Target, the beta subunit of a bacterial C-deglycosylation enzyme: MFENFLIREDSLRNDRRDGEVVGFSLAARNANYRGVYLSLHNGYYLEVDGVDYPVSAQTFEINGKPPRGFDEIRTAVWEHWDYDDEGILHVAAPGGLAPGKHTIRFQQSVLAAYGYQPTDEEWVKNPPKPGSGAGSDKAPQIMTYTLTLTEEEH

Starting design, a 67-residue minibinder: QSEREREERQEMILLYIRIGIQQIADEYEEERMAEGLGRMTSEELEEYLRELYEILKPMLEELYRNQ

Predicted complex (target, then binder):
Amino acid sequence: MFENFLIREDSLRNDRRDGEVVGFSLAARNANYRGVYLSLHNGYYLEVDGVDYPVSAQTFEINGKPPRGFDEIRTAVWEHWDYDDEGILHVAAPGGLAPGKHTIRFQQSVLAAYGYQPTDEEWVKNPPKPGSGAGSDKAPQIMTYTLTLTEEEH
Amino acid sequence: QSEREREERQEMILLYIRIGIQQIADEYEEERMAEGLGRMTSEELEEYLRELYEILKPMLEELYRNQ
């Protein structure tokens, strides 16, 4: 049950640019029923088949805008990611993923304002990384999914 | 050197804006709900957040100018 809350099961696919597979993508649901102020979204802990895909390889597509890196997302201070909207997580990975089943370990990371104090300068300088379990009381635990990538020839 | 210090100040200002906007907007939404006005639409929320940003950014920049 919880496996289907954060990733739409049928959404895993490869991304193509000019005929080349440049990565893969999935549709991510919001873990927070009140939504997320977009600039507080720190990206994802993401591991596929034992391979880590760092936040620097991630772009996020939401609110009708092109995919943006999380370095840009953190400046989107007037945007909100509503609970009923799916965001598309794009991952740069030349060659993408093979067709078939993949094991995905996945955690949404949100910098929680509740309990966070503006005087925590060490957090400003060294914000908690996705997957650390720190910095967000609204972040879900690391979840494990088995998703199938279906590729059609075009 | 001064480039590193400027970057650190801007990151602190941005962090406080991100946190402050959430806290202020959530409080306003709670007031709206208590008064029976409902939540803001997505468009109303974006406009409200832009207004908060325009207020908070220069205030925080002034606060940290001499730090």

The site combines loops and short helices on the target. It exposes the aromatic rings of Y37, W78 and H80 and the nonpolar side chains of L40, V77 and V124, alongside charged residues such as R34, R74 and D82. The binder's first helix runs past target V124, R74, L40 and Y37, and its second lies over target V77 to D82. Every structure described here, and every gain, loss or lack of change, is a computational estimate rather than a measurement.

Each variant is built on the working design, the best so far, which at first is the starting sequence. Swaps always refer to binder residues.

The first variant is Y16Q/Q22D/L49Y. In the first helix, Y16 has no steady target contact and Q22 rests against target Y37, L40 and A113. In the second, L49 lies on target Y37 and W78. The variant is predicted to bind far worse, and it cannot be placed reliably on the target. A new charge near target L40 or crowding at position 49 could be responsible, but the swaps are not separated.

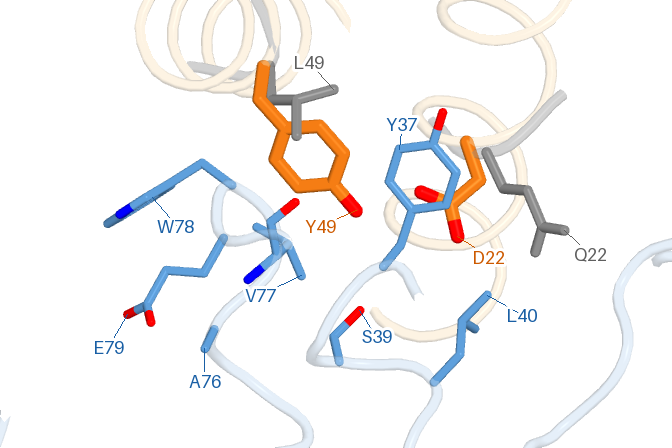
Q22D and L49Y overlaid on the earlier pose near target Y37, L40 and W78, with old side chains in gray, new ones in orange and target residues in blue. Here and below, any dashes link polar atoms that lie close in one sampled model; the text follows the consensus of the predictions, so the two can differ.

E29N replaces a first-helix glutamate that has no lasting contact with the target. Predicted binding is greatly reduced, and the binding position becomes uncertain. The contacts do not explain this, although asparagine's poorer fit to helices may contribute.

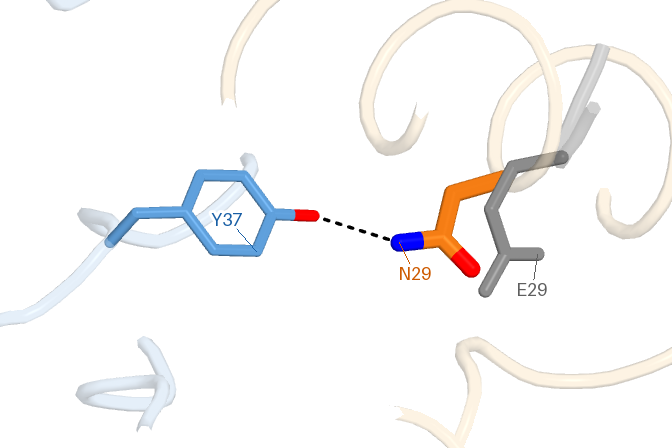
E29N beside target Y37.

R18L/R50W/Y53W alters both helices. R18 hydrogen bonds to the backbone of target S39 and lies against S39 and R74, despite sharing R74's positive charge. R50 rests on target W78, and Y53 on V77 and W78. The combination is computed to be strongly unfavorable, with no dependable bound structure. Leucine cannot make the arginine's hydrogen bond, and the tryptophans add bulk, so either may matter.

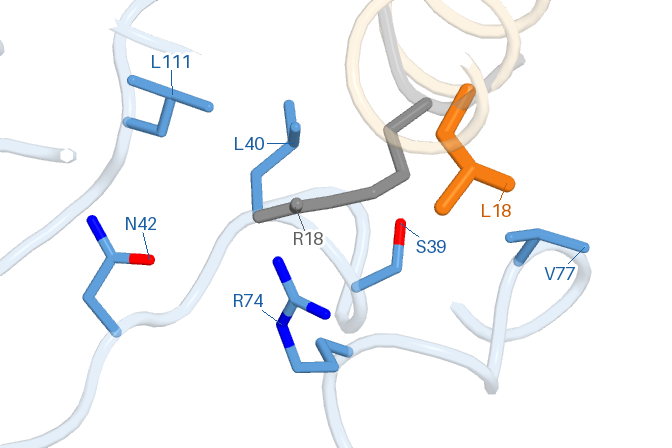
R18L overlaid on the earlier pose, with target S39, L40 and R74.

I19L changes a first-helix residue that only grazes target L40. This variant is predicted to bind far better and becomes the working design. L19 lightly touches target L40, A112, P118, W123 and V124. Leucine branches one carbon farther from the backbone than isoleucine, which probably suits both the helix and the shape of this nonpolar patch. Such light contacts only partly explain so large a gain.

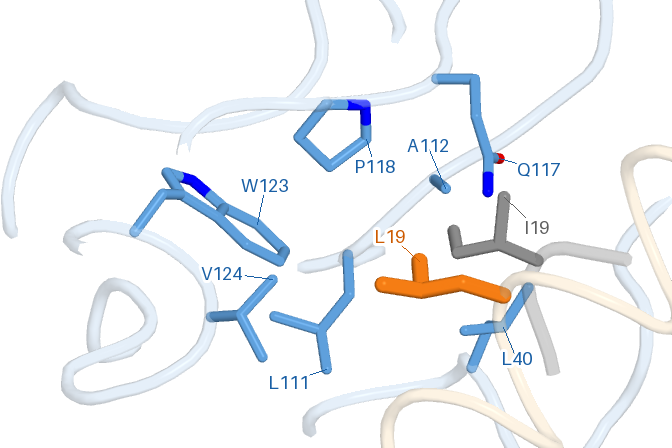
I19L among target L40, A112, P118, W123 and V124.

Y53S removes the ring that lies on target V77 and W78. Predicted binding falls sharply, and no trustworthy pose emerges. With the rest of the binder unchanged, a small polar serine probably leaves those nonpolar side chains poorly covered.

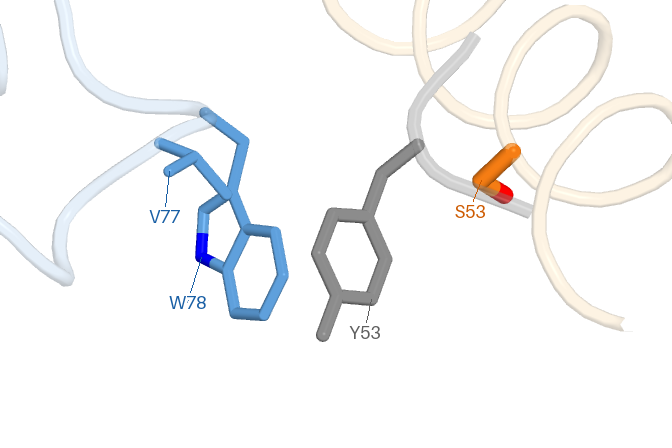
Y53S overlaid on the earlier pose, next to target V77 and W78.

L15V/L19T/D26V runs along the first helix. L15 sits against target V124, L19 brushes the patch around target A112 and P118, and D26 hydrogen bonds to target Y37 while touching Y37 and Y114. The set is computed to be highly unfavorable, and its contacts cannot be assigned. All three new residues branch close to the backbone, which may weaken the helix, and valine cannot keep the hydrogen bond.

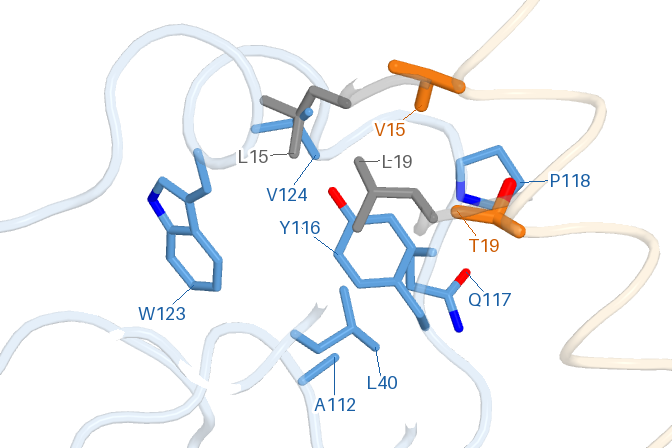
L19T and L15V with target L40, A112, P118 and V124.

Y53L puts an aliphatic side chain in place of the tyrosine on target V77 and W78. It is predicted to bind much worse, with no reliable placement. Nonpolar character alone seems unable to replace the tyrosine here, perhaps because the fit depends on shape and on the neighboring binder residues.

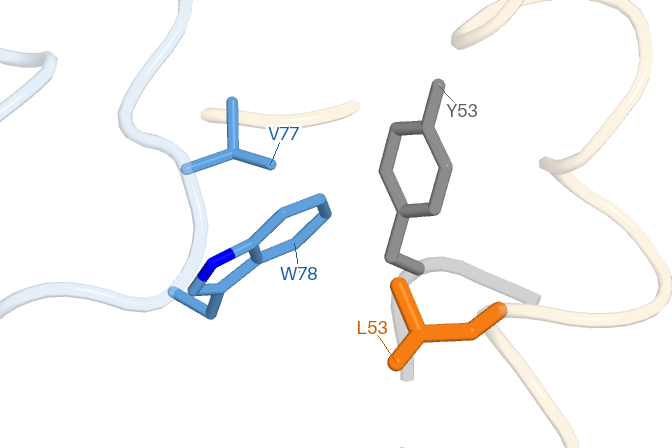
Y53L overlaid on the earlier pose, with target V77 and W78.

L14T/L15V/Y16K changes three consecutive first-helix residues. L14 skims target R74, T75 and V77, while L15 and, in the working design, Y16 both lean on target V124. Predicted binding is much reduced, and the complex is poorly defined. Shorter or more polar side chains plausibly erode the nonpolar contact, though no single swap can be blamed.

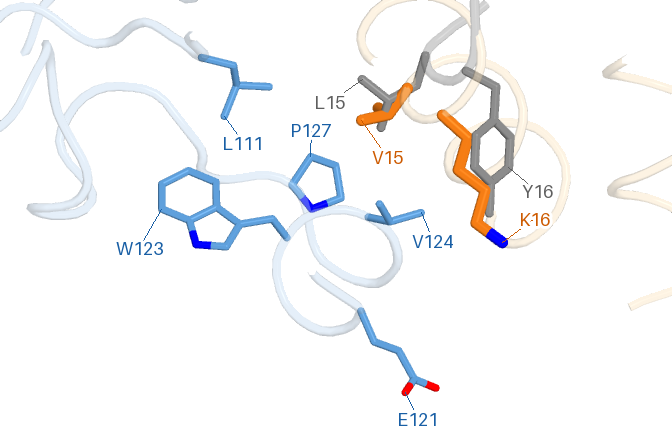
L15V and Y16K near target E121, W123 and V124.

D26E lengthens the acidic residue that hydrogen bonds to target Y37 and touches Y37 and Y114. Predicted binding is essentially unchanged, and the working design keeps D26. E26 still rests on Y37 but lacks the hydrogen bond and the Y114 contact, which suggests that neither is essential.

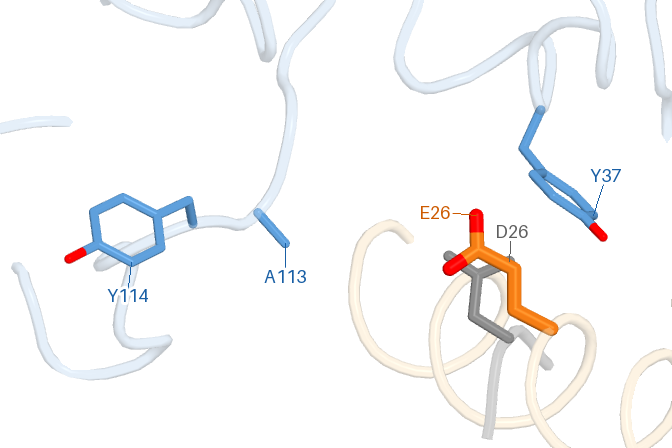
D26E with target Y37, A113 and Y114.

L19K introduces a charge where leucine lightly meets target L40, A112, P118, W123 and V124. The swap is computed to be very unfavorable. The binder shifts, and K19 makes only glancing contact with target Q117, P118 and D120. The likely reason is that a nonpolar patch offers a charged group little compensation for losing water.

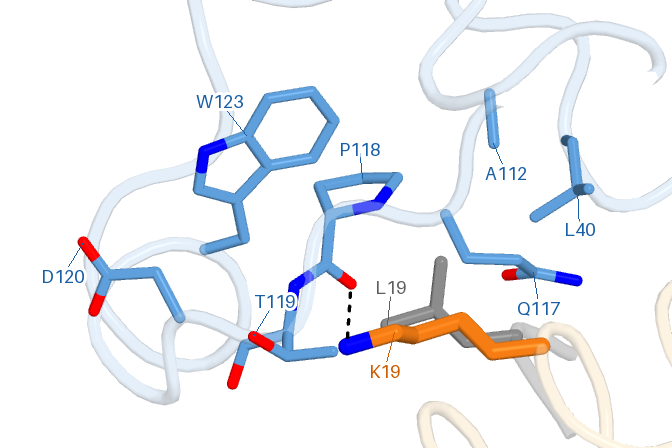
L19K near target L40, Q117, P118 and D120.

R18Q replaces the arginine that hydrogen bonds to the target S39 backbone and lies along S39, L40 and R74. This variant is predicted to bind far worse and has no convincing bound position. Arginine's reach and hydrogen bonding appear to be worth more than any relief of repulsion from target R74.

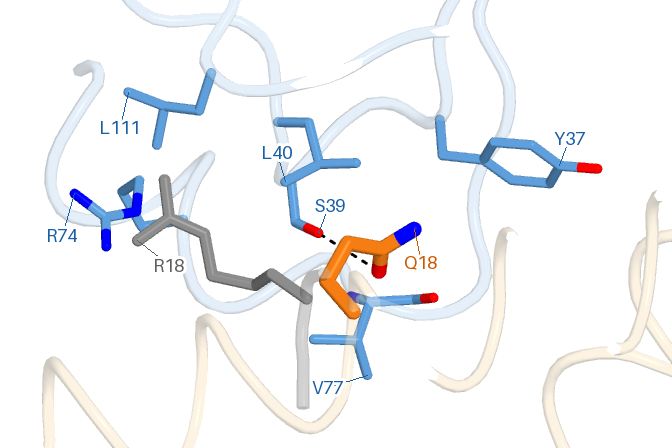
R18Q with target S39, L40 and R74.

E30H changes a first-helix glutamate that forms a salt bridge with target R34 and a hydrogen bond with Y114. A large reduction in predicted binding follows, and the pose is unresolved. Histidine carries no negative charge, so loss of the salt bridge is a reasonable explanation.

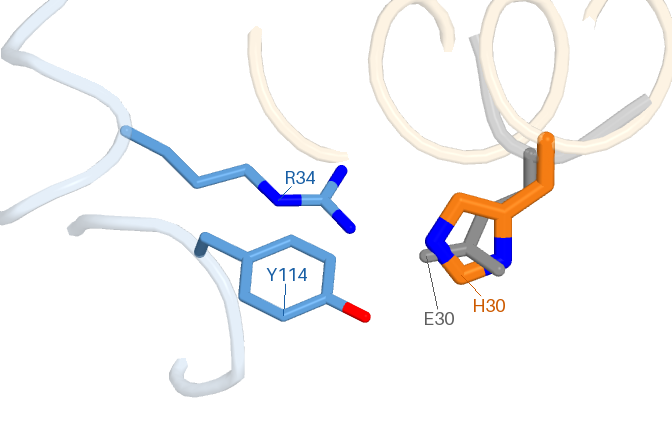
E30H overlaid on the earlier pose, beside target R34 and Y114.

L19M substitutes an unbranched side chain for the leucine that brushes target L40, A112, P118, W123 and V124. It is predicted to bind worse. M19 settles against target V124, without leucine's spread of light contacts. Since isoleucine also trails leucine, this patch appears to select for shape as well as nonpolar character.

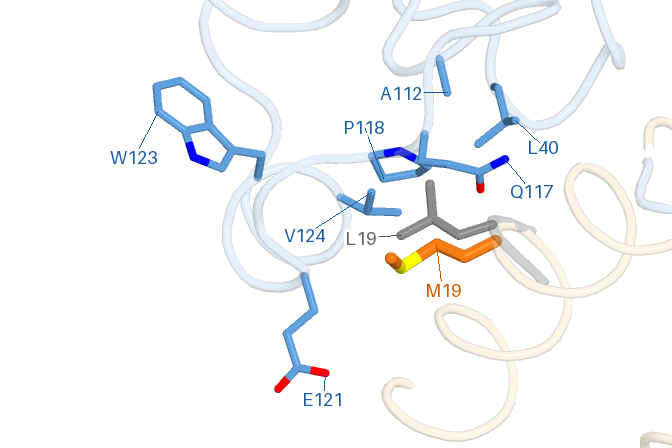
L19M among target L40, A112, P118 and V124.

In Y16F/Q22N/E46W, the outgoing Y16 rests on target V124, Q22 sits against target Y37 and L40, and E46 in the second helix just reaches target W78. Together the swaps are computed to be strongly unfavorable, leaving no credible pose. Both variants that shorten Q22 fare badly, hinting that its length matters, but each also carries other swaps.

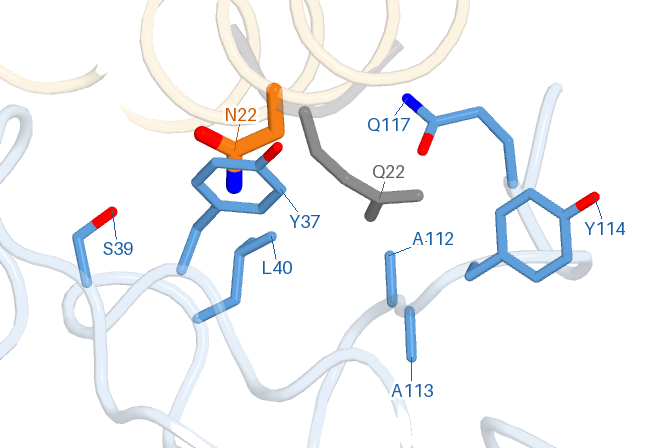
Q22N overlaid on the earlier pose, near target Y37, L40 and A113.

S42K changes a second-helix serine that makes faint contact with target D82. Predicted binding is improved, and K42 joins L19 in the working design. The lysine lies against target D82, forms a salt bridge with it, and hydrogen bonds to target N63 and the H80 backbone. Elsewhere, binder Q22 gains a hydrogen bond to target Q117, and binder E46 gains contact with target E79 and a hydrogen bond to the H80 backbone. A long, positive side chain probably suits this acidic, polar edge because it reaches partners that serine cannot.

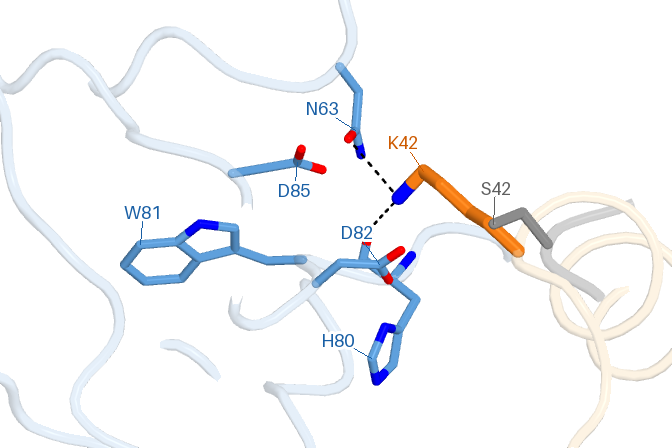
S42K with target N63, H80, D82 and D85.

E7R/L49G/Y53E involves both helices. E7 has no steady target contact, L49 lies on target Y37 and W78, and Y53 covers target V77 and W78. The variant is predicted to bind better, and all three swaps enter the working design. R7 has no steady partner either, G49 only grazes Y37 and W78, and E53 rests on V77.

Contacts along the first helix also rearrange. Binder M12 moves from target K125 to E121, binder I21 gains target Y37, and binder L19 loses its packing against target V124. Binder Q22 trades its hydrogen bond to target Q117 for one to the Y37 backbone. Less bulk on the second helix may let the binder settle differently, which could explain why Y53 is replaceable here when single swaps there were costly. None of the three can be credited individually.

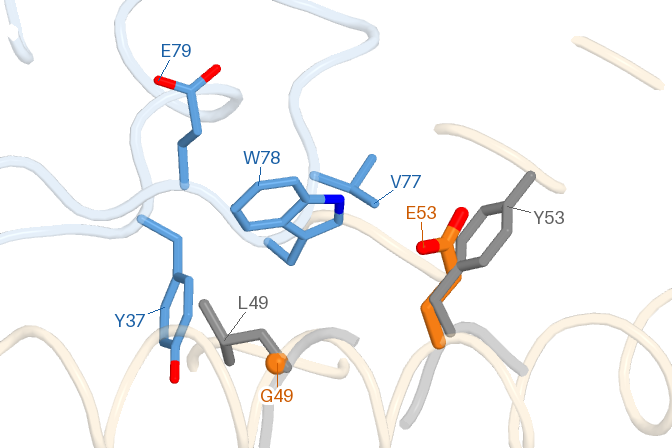
L49G and Y53E with target Y37, V77, W78 and E79.

A25I enlarges a first-helix alanine that sits directly against target Y37. Predicted binding drops steeply, and the binder has no well-supported position. The space beside the ring probably fits a methyl group but not a bulky, branched side chain.

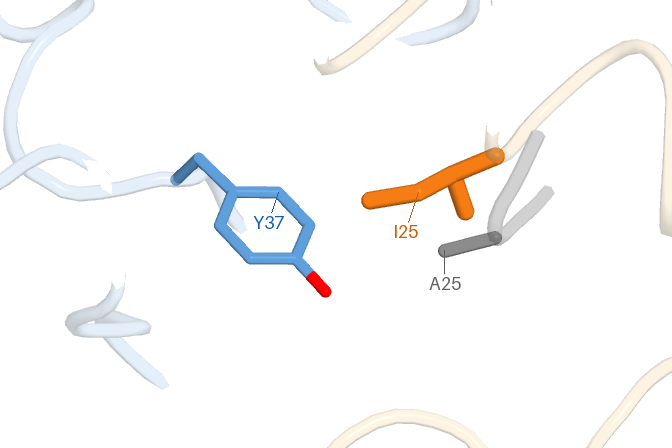
A25I beside target Y37.

The best design overall carries E7R/I19L/S42K/L49G/Y53E. Its interface is modelled with confidence, and it is predicted to bind far better than the start.

Final sequence: QSERERRERQEMILLYIRLGIQQIADEYEEERMAEGLGRMTKEELEEYGRELEEILKPMLEELYRNQ

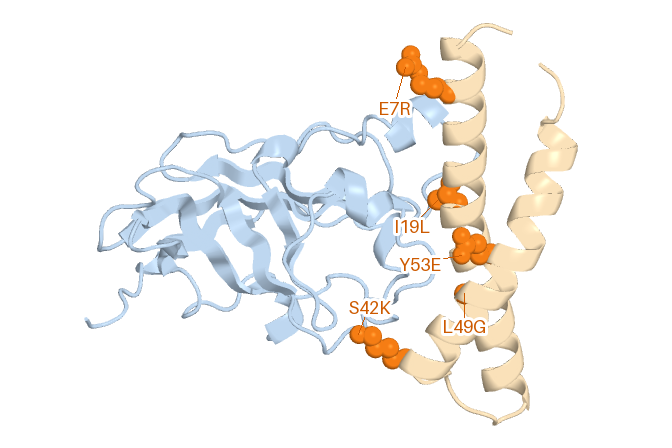
The whole final complex, with the target in pale blue, the binder in pale orange and the side chains that differ from the start as orange spheres.

The predictions favor a binder whose first helix fits closely around target Y37, using I21, Q22 and a small residue at 25. They favor leucine at 19, against target A112 and P118, over isoleucine, methionine or lysine. At 18 they favor arginine, which in the final model hydrogen bonds to the backbones of target S39 and R74 despite the nearby like charge. Binder L14, L15 and I17 add nonpolar contact with target T75, V124 and V77, and binder E11 pairs with target R74, though none of these is tested alone. Either acidic residue serves at 26.

On the second helix, the predictions favor lysine at 42, which in the final model hydrogen bonds to target N63 and the H80 backbone and forms its salt bridge with D85. Binder L45, E46, R50 and E53 cover the target stretch from V77 to H80. Position 53 appears to depend on context: tyrosine is preferred to serine or leucine, while glutamate is accepted in a design that also has R7, K42 and G49.

The predictions disfavor bulk at 25, a positive charge at 19 and a shorter side chain at 18. With less certainty, they argue against shortening Q22 or placing valine and threonine along the first helix. They also favor keeping E29 and E30, where single swaps are computed to be costly even though neither residue is among the final design's main contacts.